# Substitutions in an antibody Fv designed against E18

Target, E18: MDIVNKTVEKLQEELESCIQTLIKASVAANITQDIVVGNIVDRKLADLAKTHKLAVDYIEKVTGKNIDVVLAENTVLEAIEVE

Starting Fv, with heavy chain (HC) and light chain (LC) each numbered sequentially: VH: QVQLQESGAELVRPGASVKLSCKASGYTITDYWMNWVKQRPGQGLEWIGNINPSKDTINYNQKFKDKATLTVDKSSNTAYIQLSSPTSEDSAVYYCTRQGLPFDYWGQGTTLTVSA VL: DIQLTQSPALMSASPGEKVTMTCSASSSVSFVYWYQQKPRSSPKPWIYLSSNLQSGVPARFSGSGSGTSYSLTISSMEAEDAATYYCQQELNWPVTFGGGTKLELK

The predicted pose of the binder on its target:
């Protein structure tokens, strides 16, 4: 029905927005070398990818990493080398 | 340390199928999606498609689906693009590039020239 | 397909001038990437996720924008900045690039 389809579309958009925000937070933590925050965010992203195809698709498109690597490492972005 | 080394320049006759290679070093090719990009002389960049070497999932730009075939040989850590039935419109530089944040490593490009 | 339109296609700037070029998307994207390309070289990653500089990119570069409108700015032009700059989106396949902005030293 039309209202169910619109509700599903809305929820998918909100999930995508949340995942994008988490990826931006992972990037910010990486740039500032905040390993604690980075690990928290990356673990959440990896957890979402265990149950949500939208998270798998978005993470792979943005990072290029195959999701099996992300799940094995619990890390979406590698640490930025400084100096 | 990550490097993508592409095969050398190719001169082919129209219709003679050609296969270009892209050898990855410094990482395991199955860990990342690989992309191919076309650039004609003095022109911009066109995405041809990508391949997930771990799962052999391939996505083509519709413009190239009847032209290009993407493959990977995991044992040699090498990606390939095969171009079928080349015409003068296929004369270009072909890049392989690893998908990361953004396309983070690019091959040096292979110049393909299709003779008249 | 999402079309990225870069403006201007060609521009020039004297050393020290502020440079701004734009990338307009035909529908909303979450972010763009930017690449620098010099003649006979492959594109180099320059700016990721719209506003983050790649390692080794001079601090005079910045990126901004959201939705359908993005820009790359050089606060003070230097000779080495002469190149062609491409924007890219990757969230809606096919992946698309802008037509490029060629920046020349005046």
């Amino acid at each position: 029905m039309d209202i169910v389809n619109k509700t599903v579309e809305k929820l998918q958009e909100e999930l995508e927005s949340c995942i994008q925000t988490l990826i931006k937070a992972s990037v910010a933590a990486n740039i500032t070398q905040d390993i604690v925050v980075g690990n928290i965010v990356d673990r959440k992203l990896a957890d979402l990818a265990k149950t949500h195809k939208l998270a798998v698709d978005y993470i792979e498109k943005v990072t290029g990493k195959n999701i099996d690597v992300v799940l094995a490492e619990n890390t979406v972005l590698e640490a930025i080398e400084v100096e | 340390q990550v490097q993508l080394q592409e095969s050398g320049a190719e001169l082919v006759r129209p219709g003679a199928s050609v296969k270009l290679s892209c050898k990855a070093s410094g990482y395991t090719i199955t860990d990342y999606w690989m992309n191919w990009v076309k650039q004609r002389p003095g022109q911009g960049l066109e995405w041809i498609g990508n391949i997930n070497p771990s799962k052999d999932t391939i996505n083509y730009n519709q413009k190239f689906k009847d032209k290009a075939t993407l493959t990977v040989d995991k044992s040699s850590n090498t990606a390939y693009i095969q171009l079928s039935s080349p015409t003068s419109e296929d004369s270009a530089v072909y890049y392989c590039t690893r998908q990361g944040l953004p396309f983070d490593y690019w091959g040096q490009g292979t110049t393909l020239t299709v003779s008249a | 397909d999402i079309q990225l339109t870069q403006s201007p296609a060609l521009m020039s700037a004297s050393p020290g001038e502020k440079v701004t070029m734009t990338c307009s998307a035909s529908s909303s994207v979450s972010f763009v990437y930017w690449y620098q390309q010099k003649p006979r070289s492959s594109p180099k990653p320059w700016i990721y996720l719209s506003s983050n500089l790649q390692s080794g990119v001079p601090a005079r570069f910045s990126g901004s924008g959201s939705g359908t409108s993005y820009s790359l700015t050089i606060s003070s032009m230097e000779a080495e900045d002469a190149a062609t700059y491409y924007c890219q989106q990757e969230l809606n396949w096919p992946v698309t690039f802008g037509g490029g902005t060629k920046l020349e030293l005046k």

All structures here are computer models, and all effects on binding are predicted from them rather than measured.

## HC Tyr32→Thr and HC Asn52→His

What happens when a smaller residue in CDR-H1 is paired with a larger one in CDR-H2?

Result: Predicted affinity is far lower than for the parent, the best design so far, which here is the starting Fv. In the parent, HC Tyr32 lies against target Gly64 and Lys65 and hydrogen-bonds to target Glu78, while HC Asn52 hydrogen-bonds to target Asn66. The variant cannot be placed reliably on the target, and neither substitution can be blamed alone.

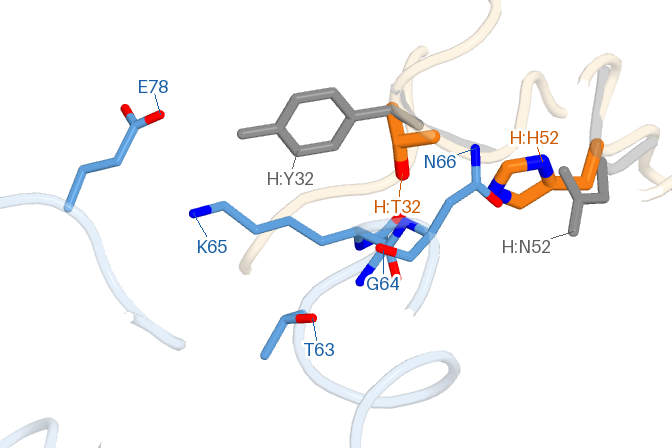
HC Tyr32→Thr and HC Asn52→His overlaid on the parent's pose, with old side chains gray, new ones orange, and target residues, including Gly64, Lys65, Asn66 and Glu78, blue. These views use one predicted model apiece and draw its polar contacts as dashes; the text follows the consensus of the predictions, so the two can differ.

## LC Trp93→Ala

How does trimming this CDR-L3 side chain to a methyl group affect binding?

Result: The variant is predicted to bind much more weakly. LC Trp93 rests against target Lys61, and a broad indole ring suits lysine's long, charged side chain. Alanine probably leaves that surface uncovered, though its own contacts are uncertain.

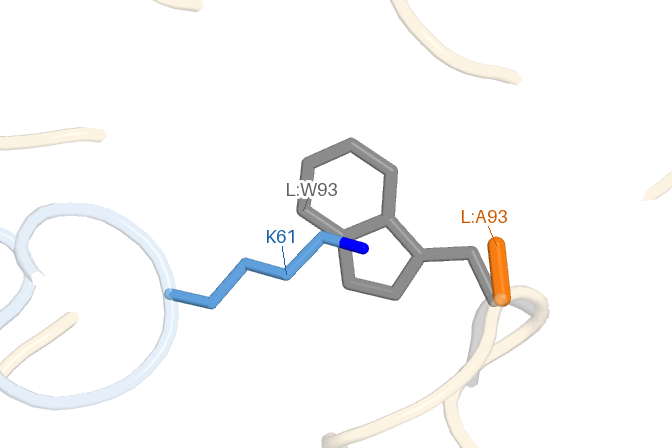
LC Trp93→Ala overlaid on the parent's pose, beside target Lys61.

## HC Ser54→Val and LC Asn52→Ser

What follows from changing CDR-H2 and CDR-L2 at the edges of the interface?

Result: The modelled interaction gets much weaker. HC Ser54 only grazes target Asn66 and Asp68, as LC Asn52 does target Val27 and Ile31. The variant has no dependable pose, and such light contacts do not explain the size of the loss.

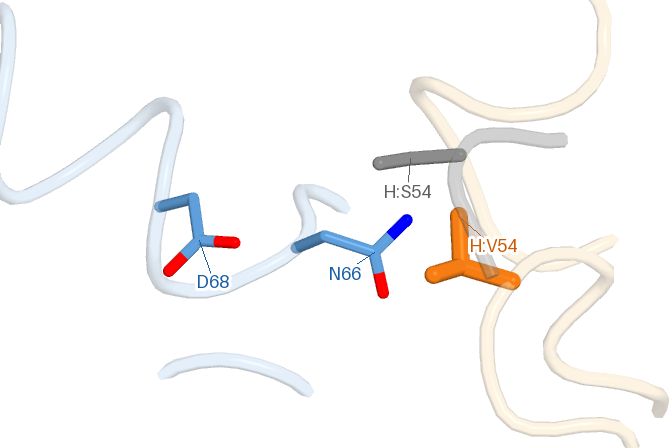
HC Ser54→Val with target Asn66 and Asp68.

## HC Asn52→Gly and LC Leu49→Ser

How does the Fv fare with smaller residues in both CDR-H2 and CDR-L2?

Result: By the model, it is far less likely to bind. Glycine removes the amide that bonds to target Asn66, and serine replaces the leucine that meets hydrophobic target Val27. Either loss could matter, as could glycine's flexibility, but no trustworthy complex emerges.

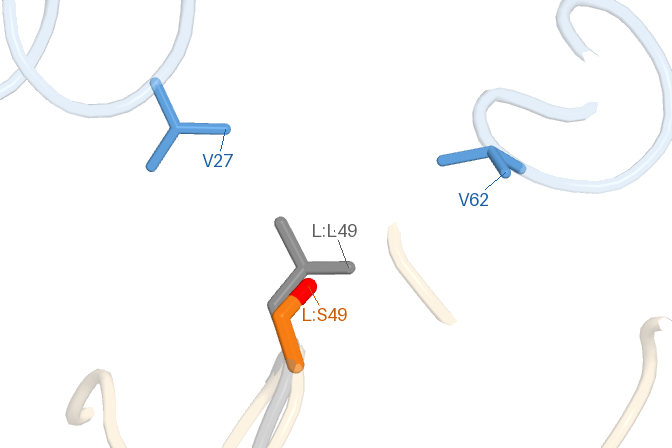
LC Leu49→Ser overlaid on the parent's pose, near target Val27 and Val62.

## LC Trp93→Tyr

What does a different aromatic ring do at this CDR-L3 position?

Result: Predicted affinity drops sharply. The parent's tryptophan covers target Lys61, whereas the tyrosine variant has no well-defined placement. Together with alanine, this suggests that the indole's size or shape matters beyond aromatic character.

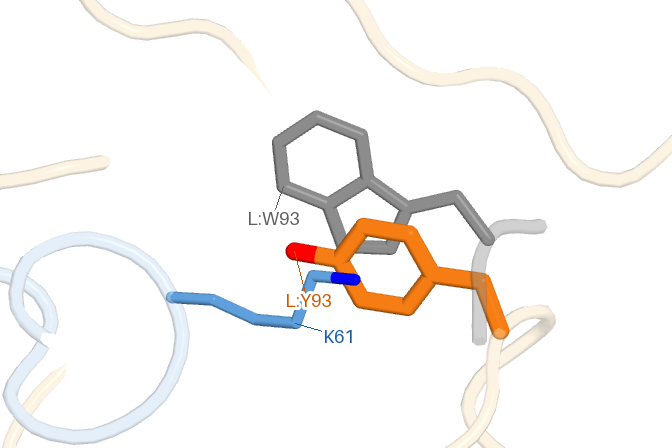
LC Trp93→Tyr beside target Lys61.

## HC Trp33→Phe and LC Ser50→Ala

What is the effect of removing side-chain hydrogen-bond donors from CDR-H1 and CDR-L2?

Result: This variant is predicted to bind much more tightly and becomes the parent. HC Phe33 keeps tryptophan's packing and backbone hydrogen bond with target Gly64, but leans on target Glu60 instead of hydrogen-bonding to it. LC residue 50 makes no lasting target contact before or after.

Salt bridges appear from HC Lys55 to target Glu60 and from HC Arg98 to target Glu78. These may outweigh the costs: HC Tyr32 loses target Gly64 and Glu78, HC Asn52 loses its bond to target Asn66, and HC Asp104 now lies near the like-charged target Glu78. The smaller ring may let the interface resettle, but neither substitution is tested alone.

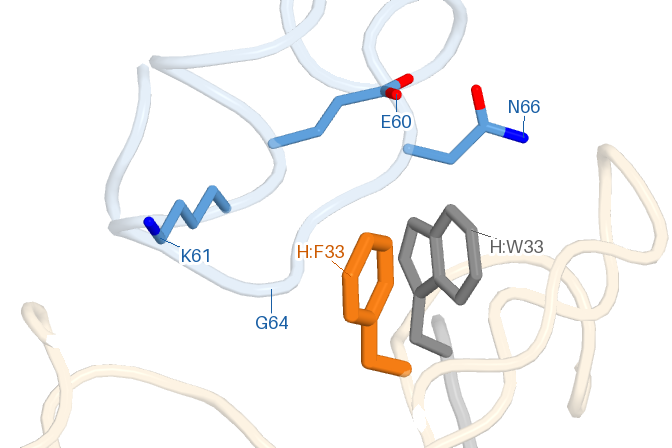
HC Trp33→Phe among target Glu60, Lys61, Gly64 and Asn66.

## HC Leu101→Tyr and LC Phe31→Tyr

How do tyrosines in CDR-H3 and CDR-L1 compare with the parent's residues?

Result: Binding is predicted to be far weaker. HC Leu101 touches target Val62 and Thr63, while LC Phe31 nestles among target Gln20, Ile23, Lys24 and Val62. Extra bulk and hydroxyl groups may fit poorly on this partly hydrophobic helical surface, although there is no reliable pose to confirm it.

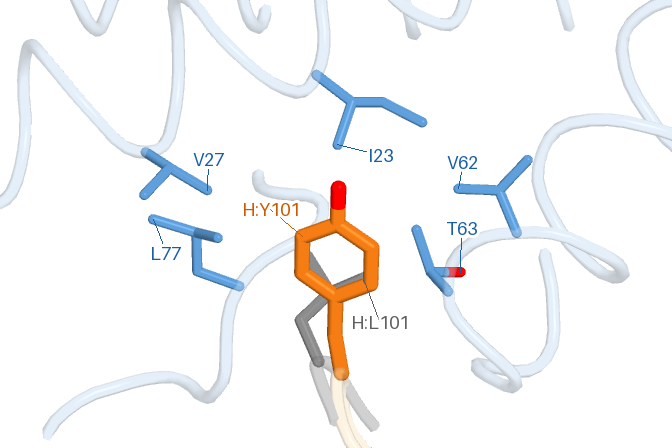
HC Leu101→Tyr overlaid on the parent's pose, with target Ile23, Val27, Val62, Thr63 and Leu77.

## LC Leu91→Phe

What happens when a ring replaces this branched CDR-L3 side chain?

Result: The modelled interaction weakens greatly. LC Leu91 contacts target Gln20 and Val62, and its backbone hydrogen-bonds to target Lys61. Phenylalanine engages only Gln20, through packing and a backbone hydrogen bond. HC Thr30, Arg98 and Leu101 also lose target Asn66, Glu78 and Val62, respectively, suggesting that the ring shifts the whole Fv.

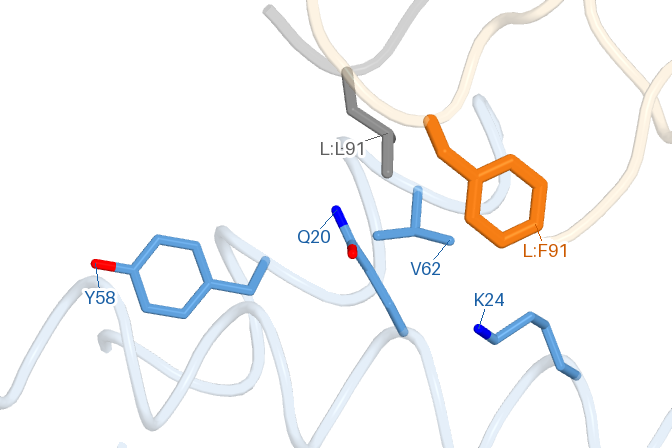
LC Leu91→Phe with target Gln20, Lys24, Tyr58 and Val62.

## HC Gly100→Tyr

What does adding a large side chain to CDR-H3 do?

Result: Predicted affinity is about the same, so the parent stays. Glycine just brushes target Val62 and Thr63. Tyrosine reaches target Lys65, Leu77 and Glu78 and hydrogen-bonds to the backbone of target Val76 and Glu78. HC Gln99 gains packing, and HC Leu101 a backbone bond, with target Thr63, while HC Asp104 is no longer close to target Glu78. Losing the HC Arg98 salt bridge and the contact of HC Leu101 with target Val62 may offset these gains.

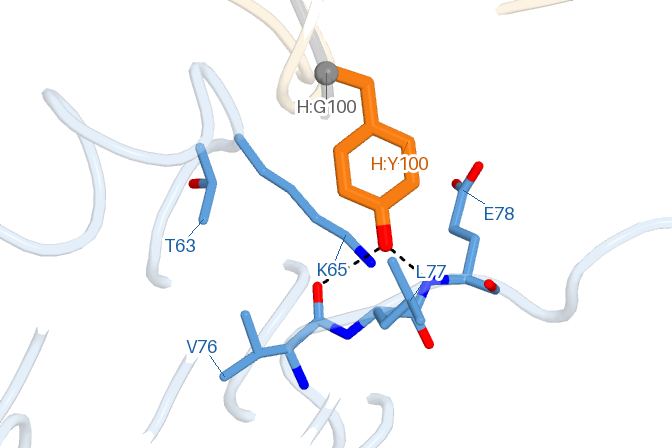
HC Gly100→Tyr with target Thr63, Lys65, Val76, Leu77 and Glu78.

## HC Arg98→Lys

How does exchanging one positive residue for another in CDR-H3 turn out?

Result: The variant is much less likely to bind, by the model. Arginine pairs with target Glu78, but the shorter lysine finds no stable partner. HC Thr30 and Leu101 lose target Asn66 and Val62, while HC Tyr32, HC Leu101 and LC Tyr48 gain target Glu78, Leu77 and Ile80, respectively. The missing salt bridge is at most a partial explanation, since HC Gly100→Tyr loses it without a net penalty.

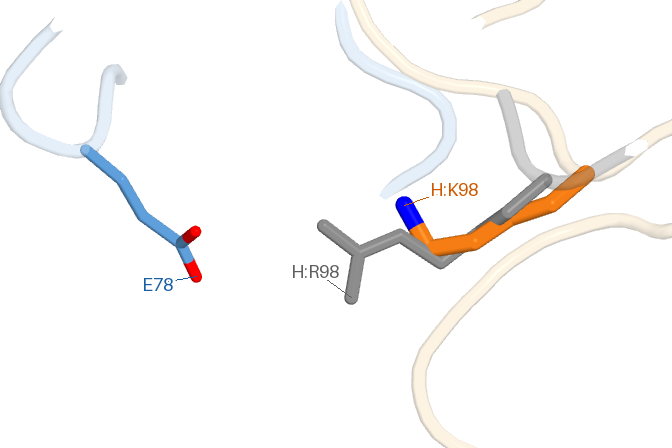
HC Arg98→Lys near target Glu78.

## HC Tyr32→Phe

What comes of removing just the hydroxyl from this CDR-H1 ring?

Result: Predicted affinity is far lower. Both rings lie against target Lys65, and the parent's hydroxyl has no steady hydrogen bond to the target, so the contacts leave this result unexplained.

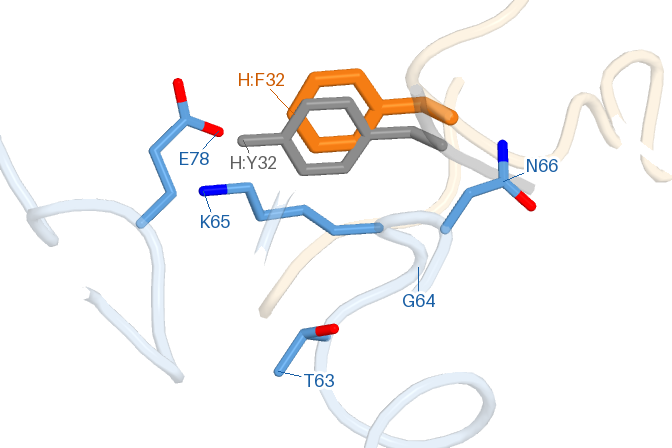
HC Tyr32→Phe with target Thr63, Gly64, Lys65, Asn66 and Glu78.

## HC Lys55→His

How does histidine compare with lysine in CDR-H2?

Result: The Fv is predicted to bind much more weakly. HC Lys55 forms salt bridges with target Asp57 and Glu60, whereas histidine merely skims target Asp68. Being shorter and mostly uncharged, it is probably a poor match for this acidic patch. Elsewhere, LC Tyr48 gains target Ile31 and HC Leu101 loses target Val62.

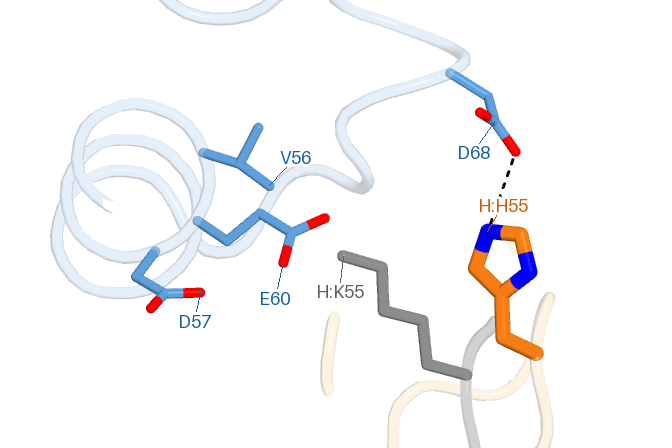
HC Lys55→His with target Val56, Asp57, Glu60 and Asp68.

## HC Tyr32→Thr

What does threonine do here as the only change to the current parent?

Result: It makes the modelled interaction far weaker. The variant's placement is uncertain, and threonine may be too short to reproduce tyrosine's contact with target Lys65. Size cannot be the whole story, given the phenylalanine result.

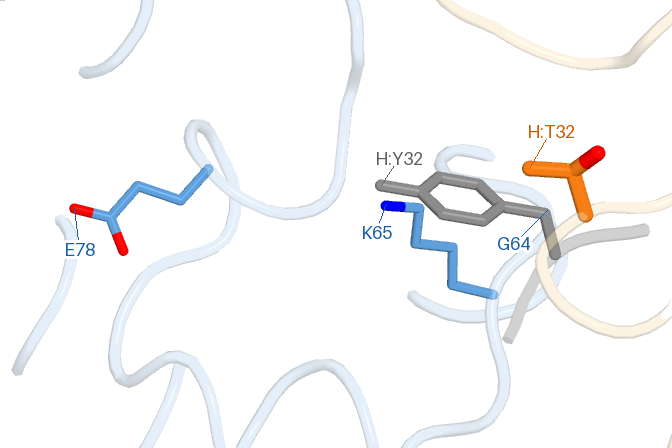
HC Tyr32→Thr near target Gly64, Lys65 and Glu78.

## HC Tyr32→Ile

And how does a branched hydrophobic residue fare at the same position?

Result: By the model, binding becomes much less likely. No convincing pose shows isoleucine taking over the contact with target Lys65. Alongside phenylalanine and threonine, this suggests that the parent favors tyrosine's ring and hydroxyl together.

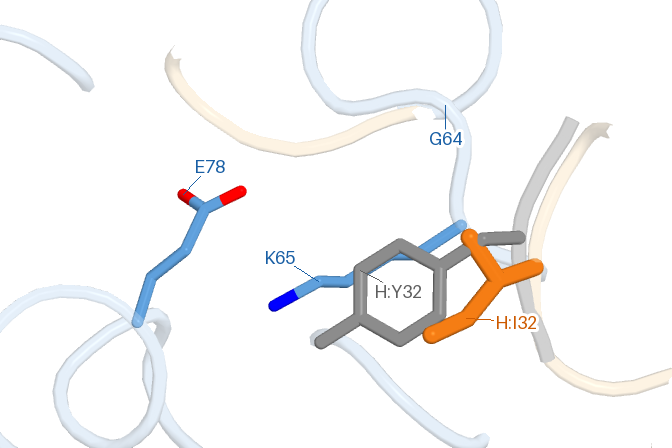
HC Tyr32→Ile near target Gly64, Lys65 and Glu78.

## HC Phe33→Met and LC Ser30→Thr

What happens with a flexible side chain in CDR-H1 and an extra methyl in CDR-L1?

Result: Predicted affinity falls steeply. HC Met33 keeps the backbone bond to target Gly64 but lacks the ring's packing against target Glu60 and Gly64. LC Thr30 touches target Gln20 without serine's hydrogen bond. LC Phe31 and Leu91 lose target Ile23 and Gln20, though HC Leu101 gains target Leu77. Either substitution, or both, could be responsible.

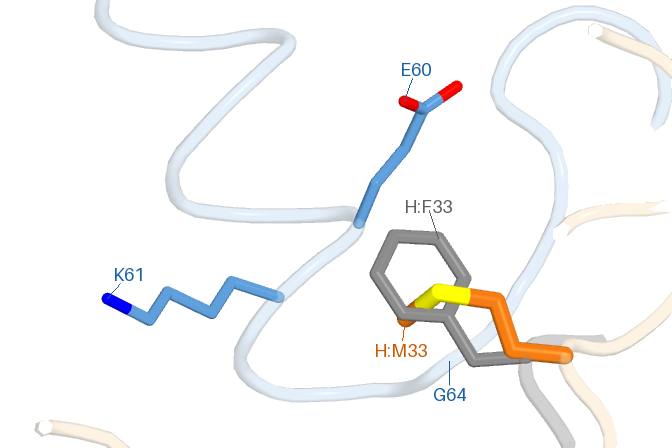
HC Phe33→Met with target Glu60, Lys61 and Gly64.

## HC Gly100→Ser

What does a small polar side chain do at this CDR-H3 position?

Result: Predicted affinity is higher, and the variant becomes the parent. Serine only brushes target Thr63 and Lys65, much as glycine does Val62 and Thr63. However, HC Gln99 now packs against target Thr63, HC Leu101 forms a backbone-to-backbone hydrogen bond with it, and HC Tyr32 reaches target Val69. The HC Arg98 salt bridge disappears, as do hydrogen bonds from HC Thr30 and Gln99 to target Asn66 and Lys61.

Tyrosine brings the same Thr63 contacts without a net gain, so serine may help by steadying the loop while adding little bulk.

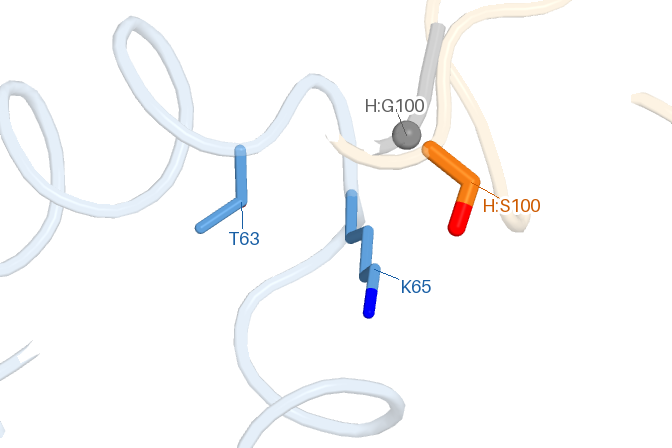
HC Gly100→Ser beside target Thr63 and Lys65.

## HC Tyr32→Glu and HC Ser54→Leu

How does an acid in CDR-H1 combine with a hydrophobic residue in CDR-H2?

Result: The variant is predicted to bind more weakly. HC Glu32 keeps contact with target Lys65 but loses Val69 and sits near target Glu73, which may repel it. HC Leu54 replaces serine's hydrogen bond to target Asn66 with packing. HC Thr30 and Asn52 gain hydrogen bonds to target Asn66, and HC Ser100 to target Lys65, yet LC Phe31 loses target Gln20 and Val62. The effects of the substitutions cannot be separated.

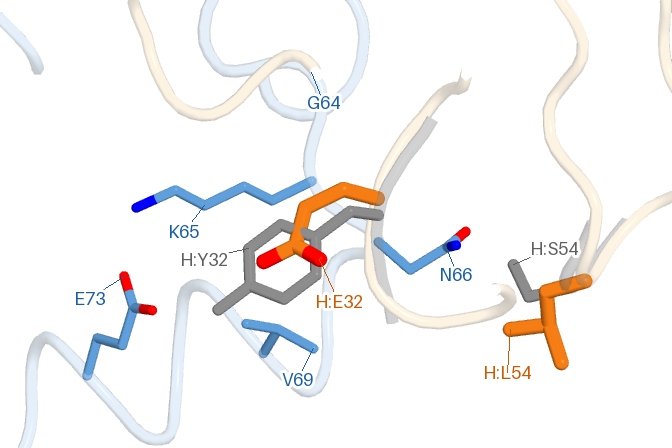
HC Tyr32→Glu and HC Ser54→Leu with target Gly64, Lys65, Asn66, Val69 and Glu73.

## HC Trp33→Phe, HC Gly100→Ser and LC Ser50→Ala together

The best design overall carries these three substitutions. Its interface is modelled with confidence, and it is predicted to bind far more tightly than the starting Fv.

Final sequence: VH: QVQLQESGAELVRPGASVKLSCKASGYTITDYFMNWVKQRPGQGLEWIGNINPSKDTINYNQKFKDKATLTVDKSSNTAYIQLSSPTSEDSAVYYCTRQSLPFDYWGQGTTLTVSA VL: DIQLTQSPALMSASPGEKVTMTCSASSSVSFVYWYQQKPRSSPKPWIYLASNLQSGVPARFSGSGSGTSYSLTISSMEAEDAATYYCQQELNWPVTFGGGTKLELK

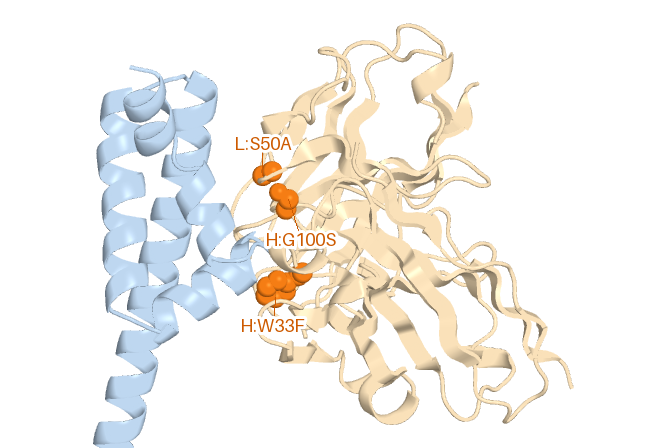
The final complex, with the target pale blue, the binder pale orange, and the side chains that differ from the start as orange spheres.

## What the predictions favor against E18

Along the target's Gly64 to Asn66 loop, the predictions favor backbone hydrogen bonds from HC Asp31 and Phe33, tyrosine at HC 32 against target Lys65, and a small polar residue at HC 54. Target Glu60 appears best served by phenylalanine at HC 33 and a long, positive lysine at HC 55. In CDR-H3, serine at HC 100 accompanies a close fit of HC Gln99 and Leu101 to target Thr63. Arginine is preferred to lysine at HC 98, even though its salt bridge is absent from the final model.

On the target helices, the favored arrangement has LC Phe31 and Leu91 against target Gln20 and Val62, LC Ser30 hydrogen-bonded to target Gln20, LC Leu49 on target Val27, and LC Trp93 over target Lys61.

The predictions argue against shrinking LC Trp93, enlarging LC Leu91, replacing HC Tyr32 or weakening the charge at HC 55. Even conservative substitutions can carry a large predicted cost, and a bigger side chain that reaches more of the target need not raise predicted affinity.